Designing a minibinder against acetolactate synthase

How does a small protein hold on to a surface that is both greasy and charged? That is the problem posed by this site on acetolactate synthase from Opitutae, where mostly β-strand residues present valines and tyrosines alongside acids and arginines. A binder must cover the nonpolar groups without stranding a charge away from water or a partner.

The target sequence, possibly a single domain of the enzyme: MTRLSISRSPGTASVRQFAIYSENKVGRLNDVISNLRGHGVHIMALTTLETTDVTIVRMIPNYPSSARKALEQESFSFVECPIVAVELNTEEDLPIVTSALLEAEINIHYLYPFLSRPNGKSALAMRVEDVDVAIDTLTRRQIKVLSLEDITR

The starting binder, 82 residues that meet the target mainly through two helices: NSSSSSGSGMTPEEAIELIRKLKDAVRKRGEEEGMSKKTQRRYLKMILLELLQDLKDQDSEDLEKVLRIVRDAIEELDEEEQ

The two are predicted to dock like this:
């Protein structure tokens, strides 16, 4: 039972966000998306922050190591960081999630929905001030926090 | 012997190069749009603050150096406004 399998990553590992920094030119978002897809990377969630001059593409890949290699191979500038991802059964879960973090005094810098449905349910990515405390807080409230294993299937 | 370069953190050299690219992008676009230098500095500062947010939780032995490099760039922008 010792198959080399990425899907056997520890279930507690945090989901990874990649933030890609590039010039804001027509077609740059499509270039990023096309590069990732051309390398077999599935984008589970994506959001952008665009200024007049720069585009920041923040996304969650199904396989972080593959995404890293794809971005490095094409010489994109990027930062990789942990992000908190939670399952939502319904839209009514959103205030439950945000209230839990508020009561714990955990600042949410931004959030964005998943494009995919891990385990068949909606999901929400959140960039928070303290990832470990946030995961603990949400777990104690019976909110399912997605792991890397949850999204690599 | 596993790969010692499997770390995912940005190096100080990569941070310097990224900041340089961002400065060039803001300057080039500012010249095209007729923006003042003050406005260009504000846009660059906003971008560098986003970069600090994305960097703060990197698992990297160089994290403190990288954060210092970005903070120094922001401080430089603030000083240029005087």
């Amino acid at each position: 039972m010792t198959r080399l399998s990425i899907s056997r990553s520890p279930g507690t590992a945090s989901v990874r966000q990649f933030a890609i920094y590039s010039e804001n030119k027509v077609g740059r978002l499509n270039d990023v998306i096309s590069n990732l897809r051309g390398h077999g990377v599935h984008i589970m969630a994506l959001t952008t922050l665009e200024t007049t001059d720069v585009t920041i593409v923040r996304m969650i890949p199904n396989y972080p190591s593959s995404a890293r290699k794809a971005l490095e191979q094409e010489s994109f500038s990027f930062v990789e960081c942990p992000i908190v991802a939670v399952e939502l059964n319904t839209e009514e879960d959103l205030p439950i999630v945000t209230s839990a973090l508020l009561e714990a005094e955990i600042n949410i810098h931004y959030l964005y929905p998943f494009l995919s449905r891990p385990n068949g349910k909606s999901a929400l990515a959140m960039r928070v001030e303290d990832v470990d405390v946030a995961i603990d807080t949400l777990t104690r409230r019976q909110i399912k926090v997605l792991s890397l294993e949850d999204i690599t299937r | 012997n596993s790969s010692s370069s499997s770390g995912s953190g940005m190096t100080p050299e990569e941070a310097i190069e990224l900041i340089r690219k961002l400065k060039d992008a803001v300057r080039k676009r500012g010249e095209e749009e007729g923006m003042s230098k003050k406005t260009q500095r504000r846009y660059l500062k906003m971008i560098l603050l986003e970069l600090l947010q994305d960097l703060k939780d990197q698992d990297s032995e160089d994290l403190e150096k990288v954060l210092r490099i970005v903070r120094d760039a922001i401080e430089e922008l603030d000083e240029e406004e005087q």

Every outcome and contact here reflects how a structure prediction model sees the interface, and none comes from the lab. All swaps are in the binder, and each variant is made from the running best and compared with it.

1. What do L18Q, A25D, E50A and L55E together mean for binding? Greatly reduced binding is predicted. The binder's Glu50 had formed a salt bridge with target Arg58, which alanine cannot do. The new acids replace side chains that lay against target Glu23 and Val79, so charge repulsion and lost nonpolar contact are also plausible causes. The variant cannot be placed reliably, and no single swap can be blamed.

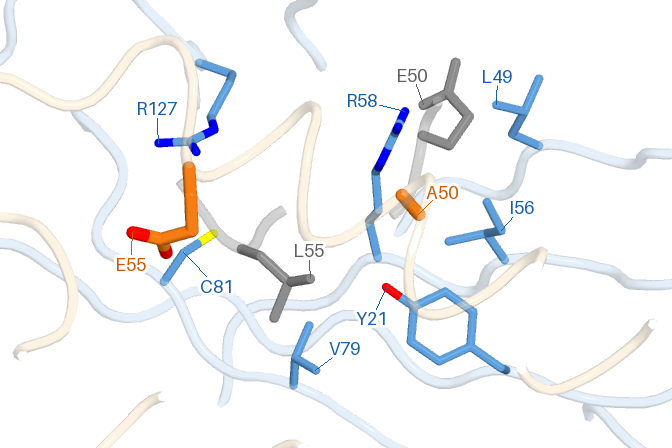
E50A and L55E near target Tyr21, Arg58 and Val79, with old side chains in gray, new ones in orange and target residues in blue. Here and below, any dashes link polar atoms that lie close in one sampled model; some don't hold up in repeat predictions, and the text doesn't count them.

2. Is the variant with K56Q and Q58R predicted to bind more strongly? No, it appears to bind more weakly. Binder position 56 only grazes the target either way. The binder's Gln58 had rested on target Val79, whereas arginine finds no lasting partner, and binder Arg29 loses its hydrogen bond to the backbone of target Asn24. Either loss could contribute.

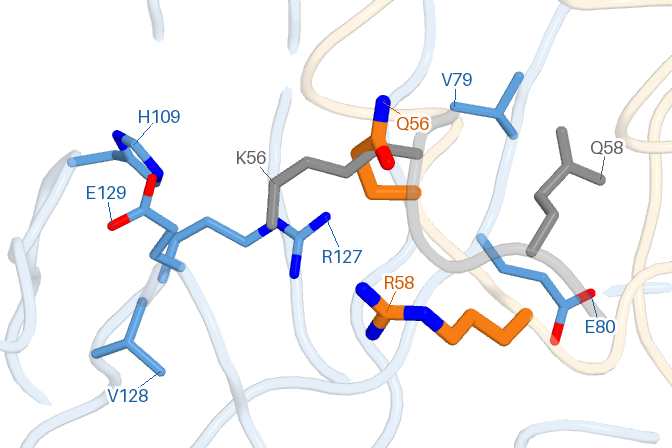
K56Q and Q58R with target Val79, His109 and Arg127.

3. Do S8R and D54L reduce binding? Yes, the predicted reduction is large, and no dependable binding mode remains. Binder Ser8 was peripheral, but binder Asp54 formed a salt bridge with target Arg58 and hydrogen bonds with target Tyr21 and Tyr110. Leucine has a similar shape and none of that chemistry, making it the likelier culprit, though it is not tested alone.

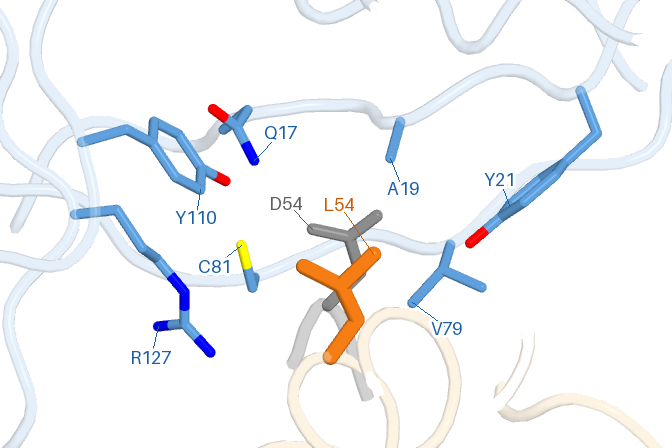
D54L among target Ala19, Tyr21, Val79 and Tyr110.

4. Would L22F, A25E, R29Y and Q53K make the binder better? Probably not; it looks far worse, and the model cannot settle on a placement. Binder Arg29 had hydrogen-bonded to the backbone of target Asn24 and Thr52, which tyrosine might struggle to reproduce. The swaps also risk putting an acid beside target Glu23, a base beside target Arg127 and extra bulk against target Tyr21.

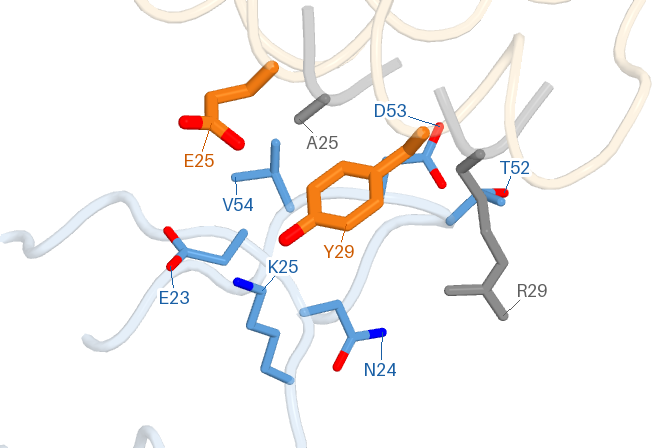
R29Y and A25E near target Glu23, Asn24, Thr52 and Asp53.

5. Are S4R and Q53D harmful or helpful to the complex? Helpful, according to the prediction. Binder position 4 has no lasting contact before or after. The binder's new Asp53 gives up glutamine's hydrogen bond to target His109, but keeps its backbone hydrogen bond to target Arg127 and adds a salt bridge there. That charge pairing plausibly helps, although the swaps are not separated. Both enter the running best.

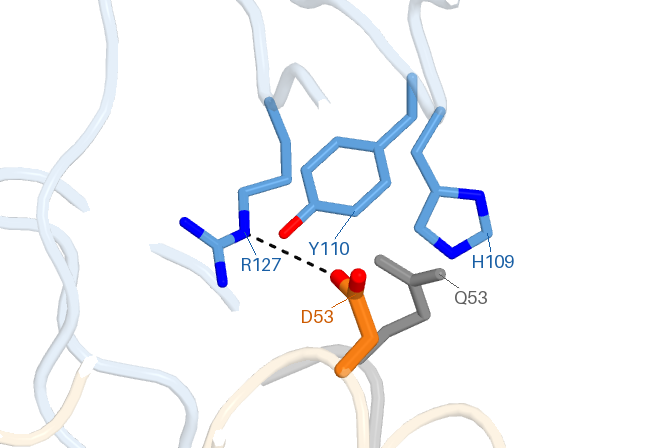
Q53D beside target His109, Tyr110 and Arg127.

6. Do A25V and Q58W disrupt association with the target? Yes, the modelled association is badly disrupted. The valine sits against target Glu23 and Asp53, while the tryptophan leaves target Val79 for Arg3, Arg16, Cys81 and Pro82. Meanwhile binder Leu18 loses target Tyr21 and Ser77. Accommodating the larger side chains may shift the first helix, so new contacts need not mean a better fit.

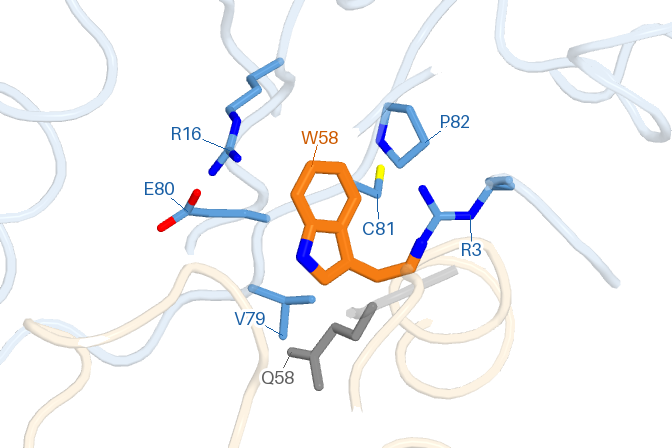
Q58W with target Arg3, Arg16, Val79, Cys81 and Pro82.

7. What follows for binding from L18T and L51F? Predicted binding is essentially unaltered. The threonine hydrogen-bonds to target Ser77 but gives up leucine's contact with target Tyr21, and the phenylalanine keeps Tyr21 while reaching target Val79. Binder Glu14 also approaches the like-charged target Glu72. Gains and costs may cancel, and neither swap is kept.

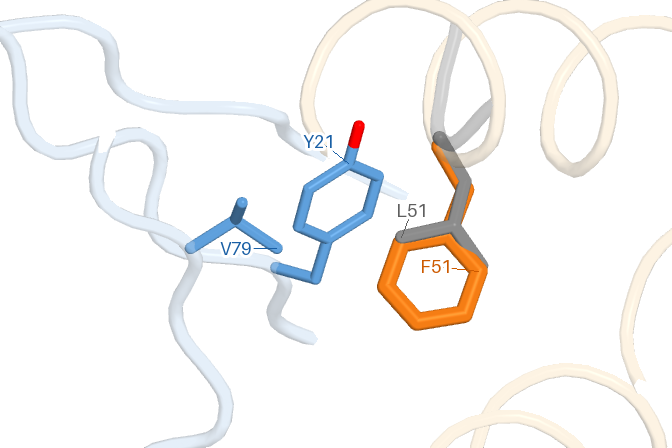
L51F next to target Tyr21 and Val79.

8. Is the D57A variant predicted to bind more strongly? Yes, it appears to. Binder Asp57 had touched target Pro82 and formed a salt bridge with target Arg127; alanine instead nestles against target Cys81 and Arg127. The binder's Asp53 and Asp54 gain hydrogen bonds to target His109 and Tyr110, respectively. With binder Asp53 already paired to that arginine, a second acid may be worth less than a small nonpolar group. D57A is carried forward.

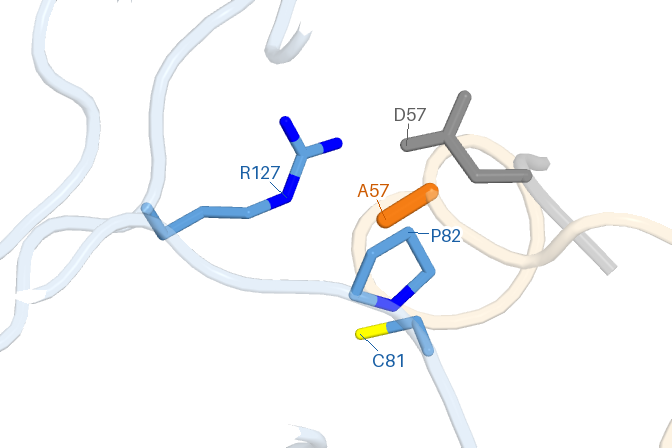
D57A with target Cys81, Pro82 and Arg127.

9. Do S8N, L22W, D53L and D54V reduce binding? Yes, predicted binding falls steeply, leaving the binder's position uncertain. The binder's Asp53 and Asp54 had paired with target Arg127 and Arg58, and hydrocarbons cannot replace those charges. Tryptophan may also crowd target Val54, where binder Leu22 sat. The individual costs cannot be untangled.

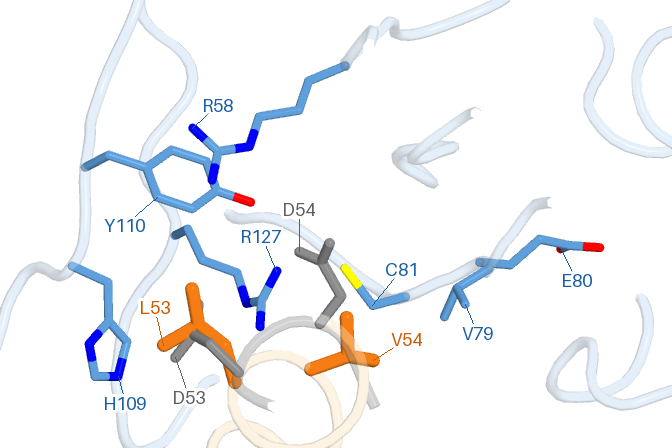
D54V and D53L near target Arg58, His109, Tyr110 and Arg127.

10. Would D54Y make the binder better? Probably not; it looks far worse, with no trustworthy arrangement of the complex. This swap isolates binder Asp54, which fitted against target Ala19 and Val79 while bonding to target Tyr21, Tyr110 and Arg58. The site seems to need a compact acid, an inference that also fits the variants carrying leucine or valine here.

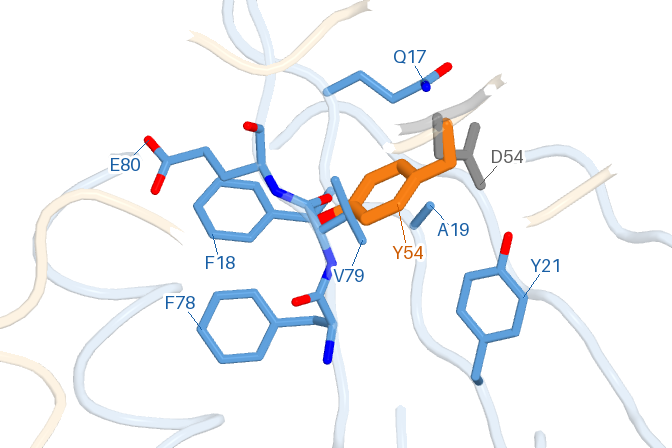
D54Y, laid onto the earlier design's pose, with target Gln17, Ala19, Tyr21 and Val79.

11. Is G7N harmful or helpful to the complex? Neither; it is predicted to be roughly neutral. Neither glycine nor asparagine engages the target steadily from this binder loop. The neighbouring Ser8 loses its hydrogen bond to target Arg16, which suggests that this bond matters little. The running best stands.

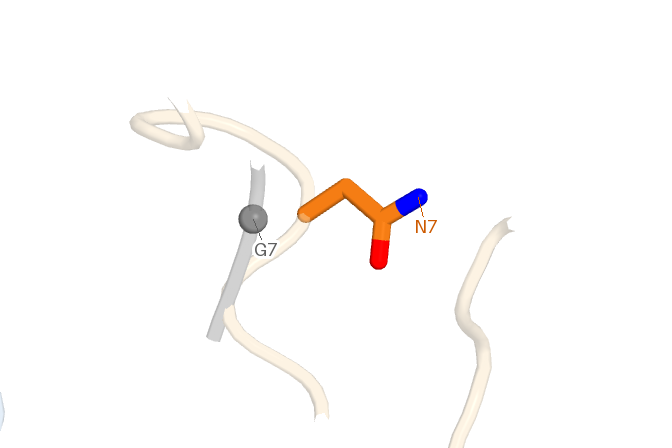
G7N, with no target residue close enough to be drawn.

12. Does Q58I disrupt association with the target? Yes, the computed association is weaker. Isoleucine only brushes target Val79, where glutamine had rested, and the binder's Leu18 and Met35 lose target Ser77 and Thr52, respectively. A nonpolar neighbour does not guarantee that a greasier residue helps. Glutamine may simply fit better, since arginine and tryptophan also let go of that valine.

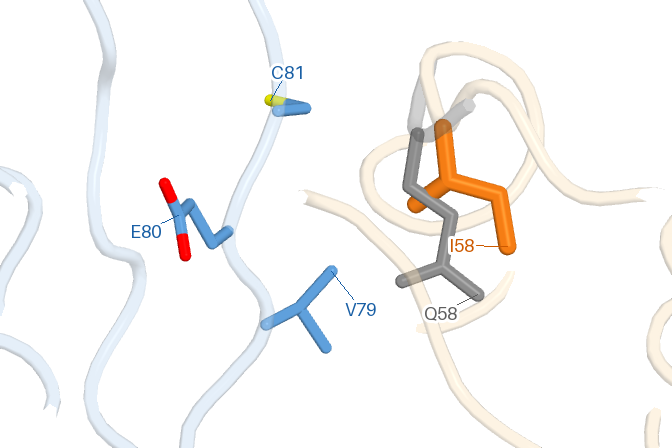
Q58I beside target Val79, Glu80 and Cys81.

13. How do A25S and V26A affect binding? Reduced binding is predicted. The serine gains a hydrogen bond to the backbone of target Asp53, but the alanine scarcely reaches that residue, which binder Val26 had covered. Binder Ser8 again loses target Arg16. Lost packing may outweigh the new bond, though the pair leaves this unproven.

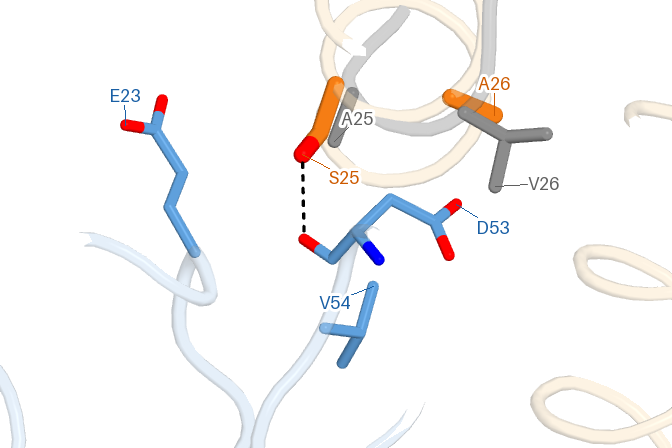
A25S and V26A near target Glu23, Asp53 and Val54.

14. Is the L55F variant predicted to bind more strongly? No, it appears to bind far more weakly, and no longer docks convincingly. Binder Leu55 had lain against target Val79. Phenylalanine is also nonpolar, so its larger, rigid ring is the likely trouble. Together with the earlier glutamate variant, this suggests that both shape and nonpolar character count here.

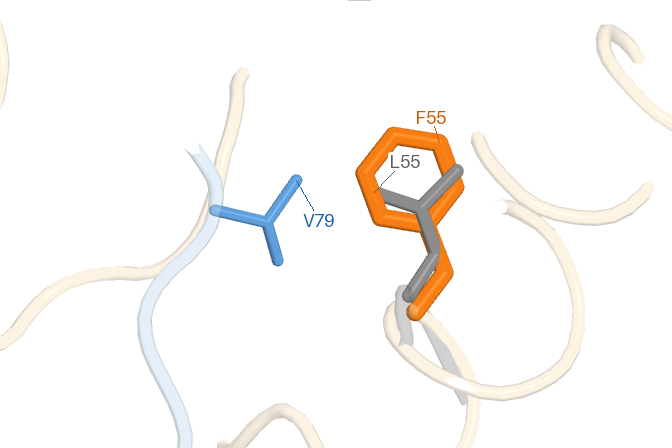
L55F with target Val79.

15. Do L18Q, L22M, A25K and Y43F reduce binding? Yes, by a wide margin in the prediction. The binder's Leu18 and Leu22 had lined the patch around target Tyr21, Ser77 and Val54, while its Ala25 and Tyr43 made only glancing contact. Altering the leucines may unseat the first helix, but without a reliable placement the contacts cannot identify the cause.

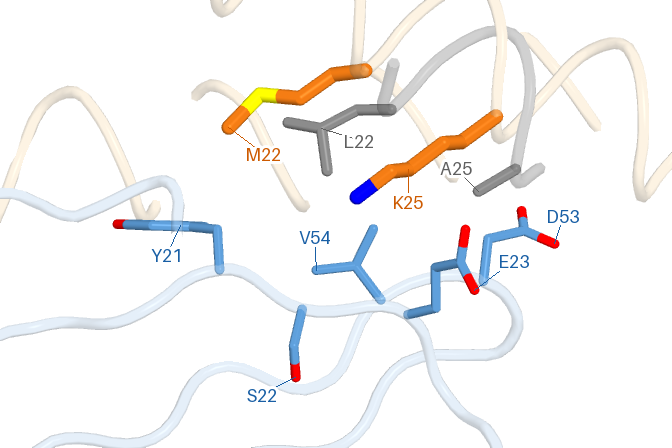
A25K and L22M near target Tyr21, Glu23 and Val54.

16. Would S8G, A25I, K28R and Y43S make the binder better? Probably, yes; predicted binding improves. Binder Ile25 now lies against target Glu23, and binder Arg28 forms a salt bridge with it where lysine had no regular partner. Binder Ser43 hydrogen-bonds to target Asp53, which tyrosine only skimmed. The bond from binder Ser8 to target Arg16 gives way to one from the backbone of binder Gly7. Better partners for the target's acids may explain the gain, but no swap earns sole credit. All four join the running best.

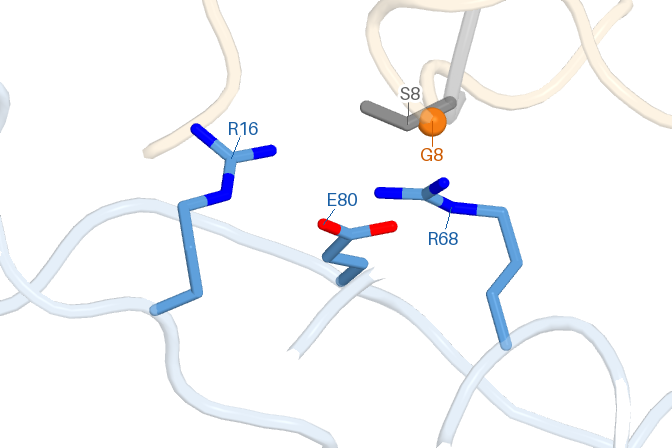
S8G with target Arg16, Arg68 and Glu80.

17. Are S3V, R4V, M35T and M46I harmful or helpful to the complex? Neither; the modelled effect is roughly neutral. Binder position 3 was marginal already. Binder Arg4 had by now reached target Phe78, and binder Met35 and Met46 lay on target Thr52 and Thr51; their replacements lose or loosen these contacts. Perhaps they are dispensable, or a new contact between binder Ile25 and target Val54 compensates. The swaps are not kept.

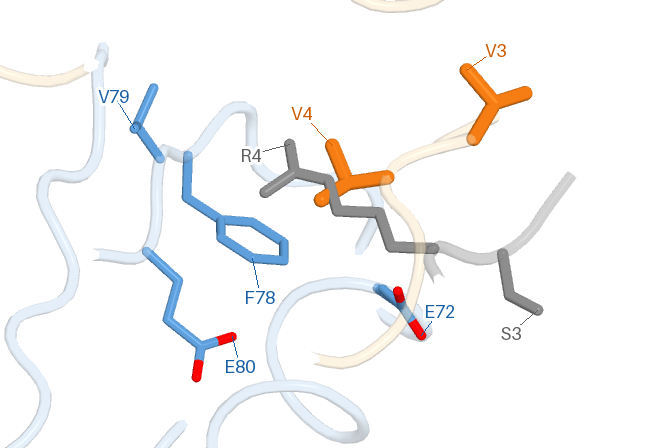
R4V and S3V near target Glu72 and Phe78.

18. Do G7N and I47V disrupt association with the target? No, association is expected to be about the same. The asparagine keeps the backbone hydrogen bond to target Arg16, which needs no particular side chain. The valine retains target Tyr21 and Val54 and also meets Thr51, so a slightly smaller branched residue seems adequate. The running best is unchanged.

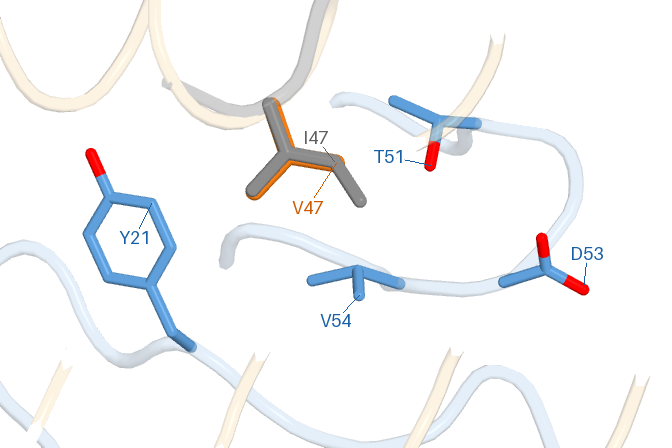
I47V among target Tyr21, Thr51 and Val54.

The best design overall is variant 16, which carries S4R, S8G, A25I, K28R, Y43S, Q53D and D57A. It is predicted to be far better than the start, and its interface is modelled with confidence.

Its sequence: NSSRSSGGGMTPEEAIELIRKLKDIVRRRGEEEGMSKKTQRRSLKMILLELLDDLKAQDSEDLEKVLRIVRDAIEELDEEEQ

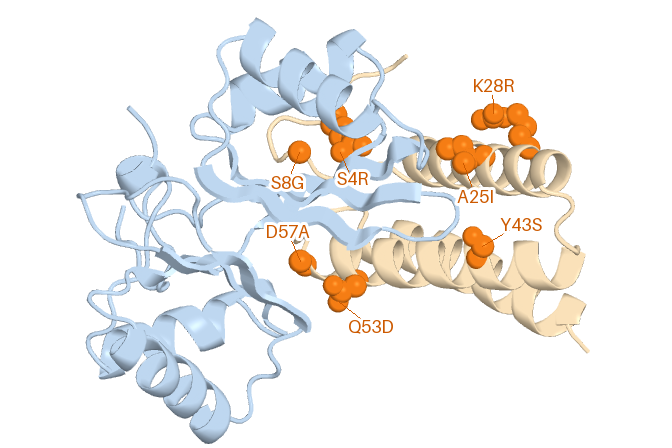
The whole final complex, with the target in pale blue, the binder in pale orange and side chains that differ from the start as orange spheres.

So what does this target want from a binder? The predictions favor a second helix with well-placed acids: Glu50 and especially Asp54 facing target Arg58, and Asp53 facing target Arg127. Around them they favor a small alanine at binder position 57, and leucine at 55 and glutamine at 58 against target Val79. The binder's nonpolar Leu22, Ile47 and Leu51 cover target Tyr21, with some latitude in size at 47 and 51. The binder's Ile25, Arg28 and Ser43, supported only as part of a group, join its Val26 and Arg29 in engaging target Glu23 and Asp53. The binder's N-terminal loop appears more forgiving.

The predictions argue against replacing binder Asp54 with a nonpolar or aromatic residue, putting a phenyl ring at 55, or trading Gln58 for something greasier or bulkier. They also favor judging each contact by its effect on its neighbours, since even a salt bridge can be worth giving up.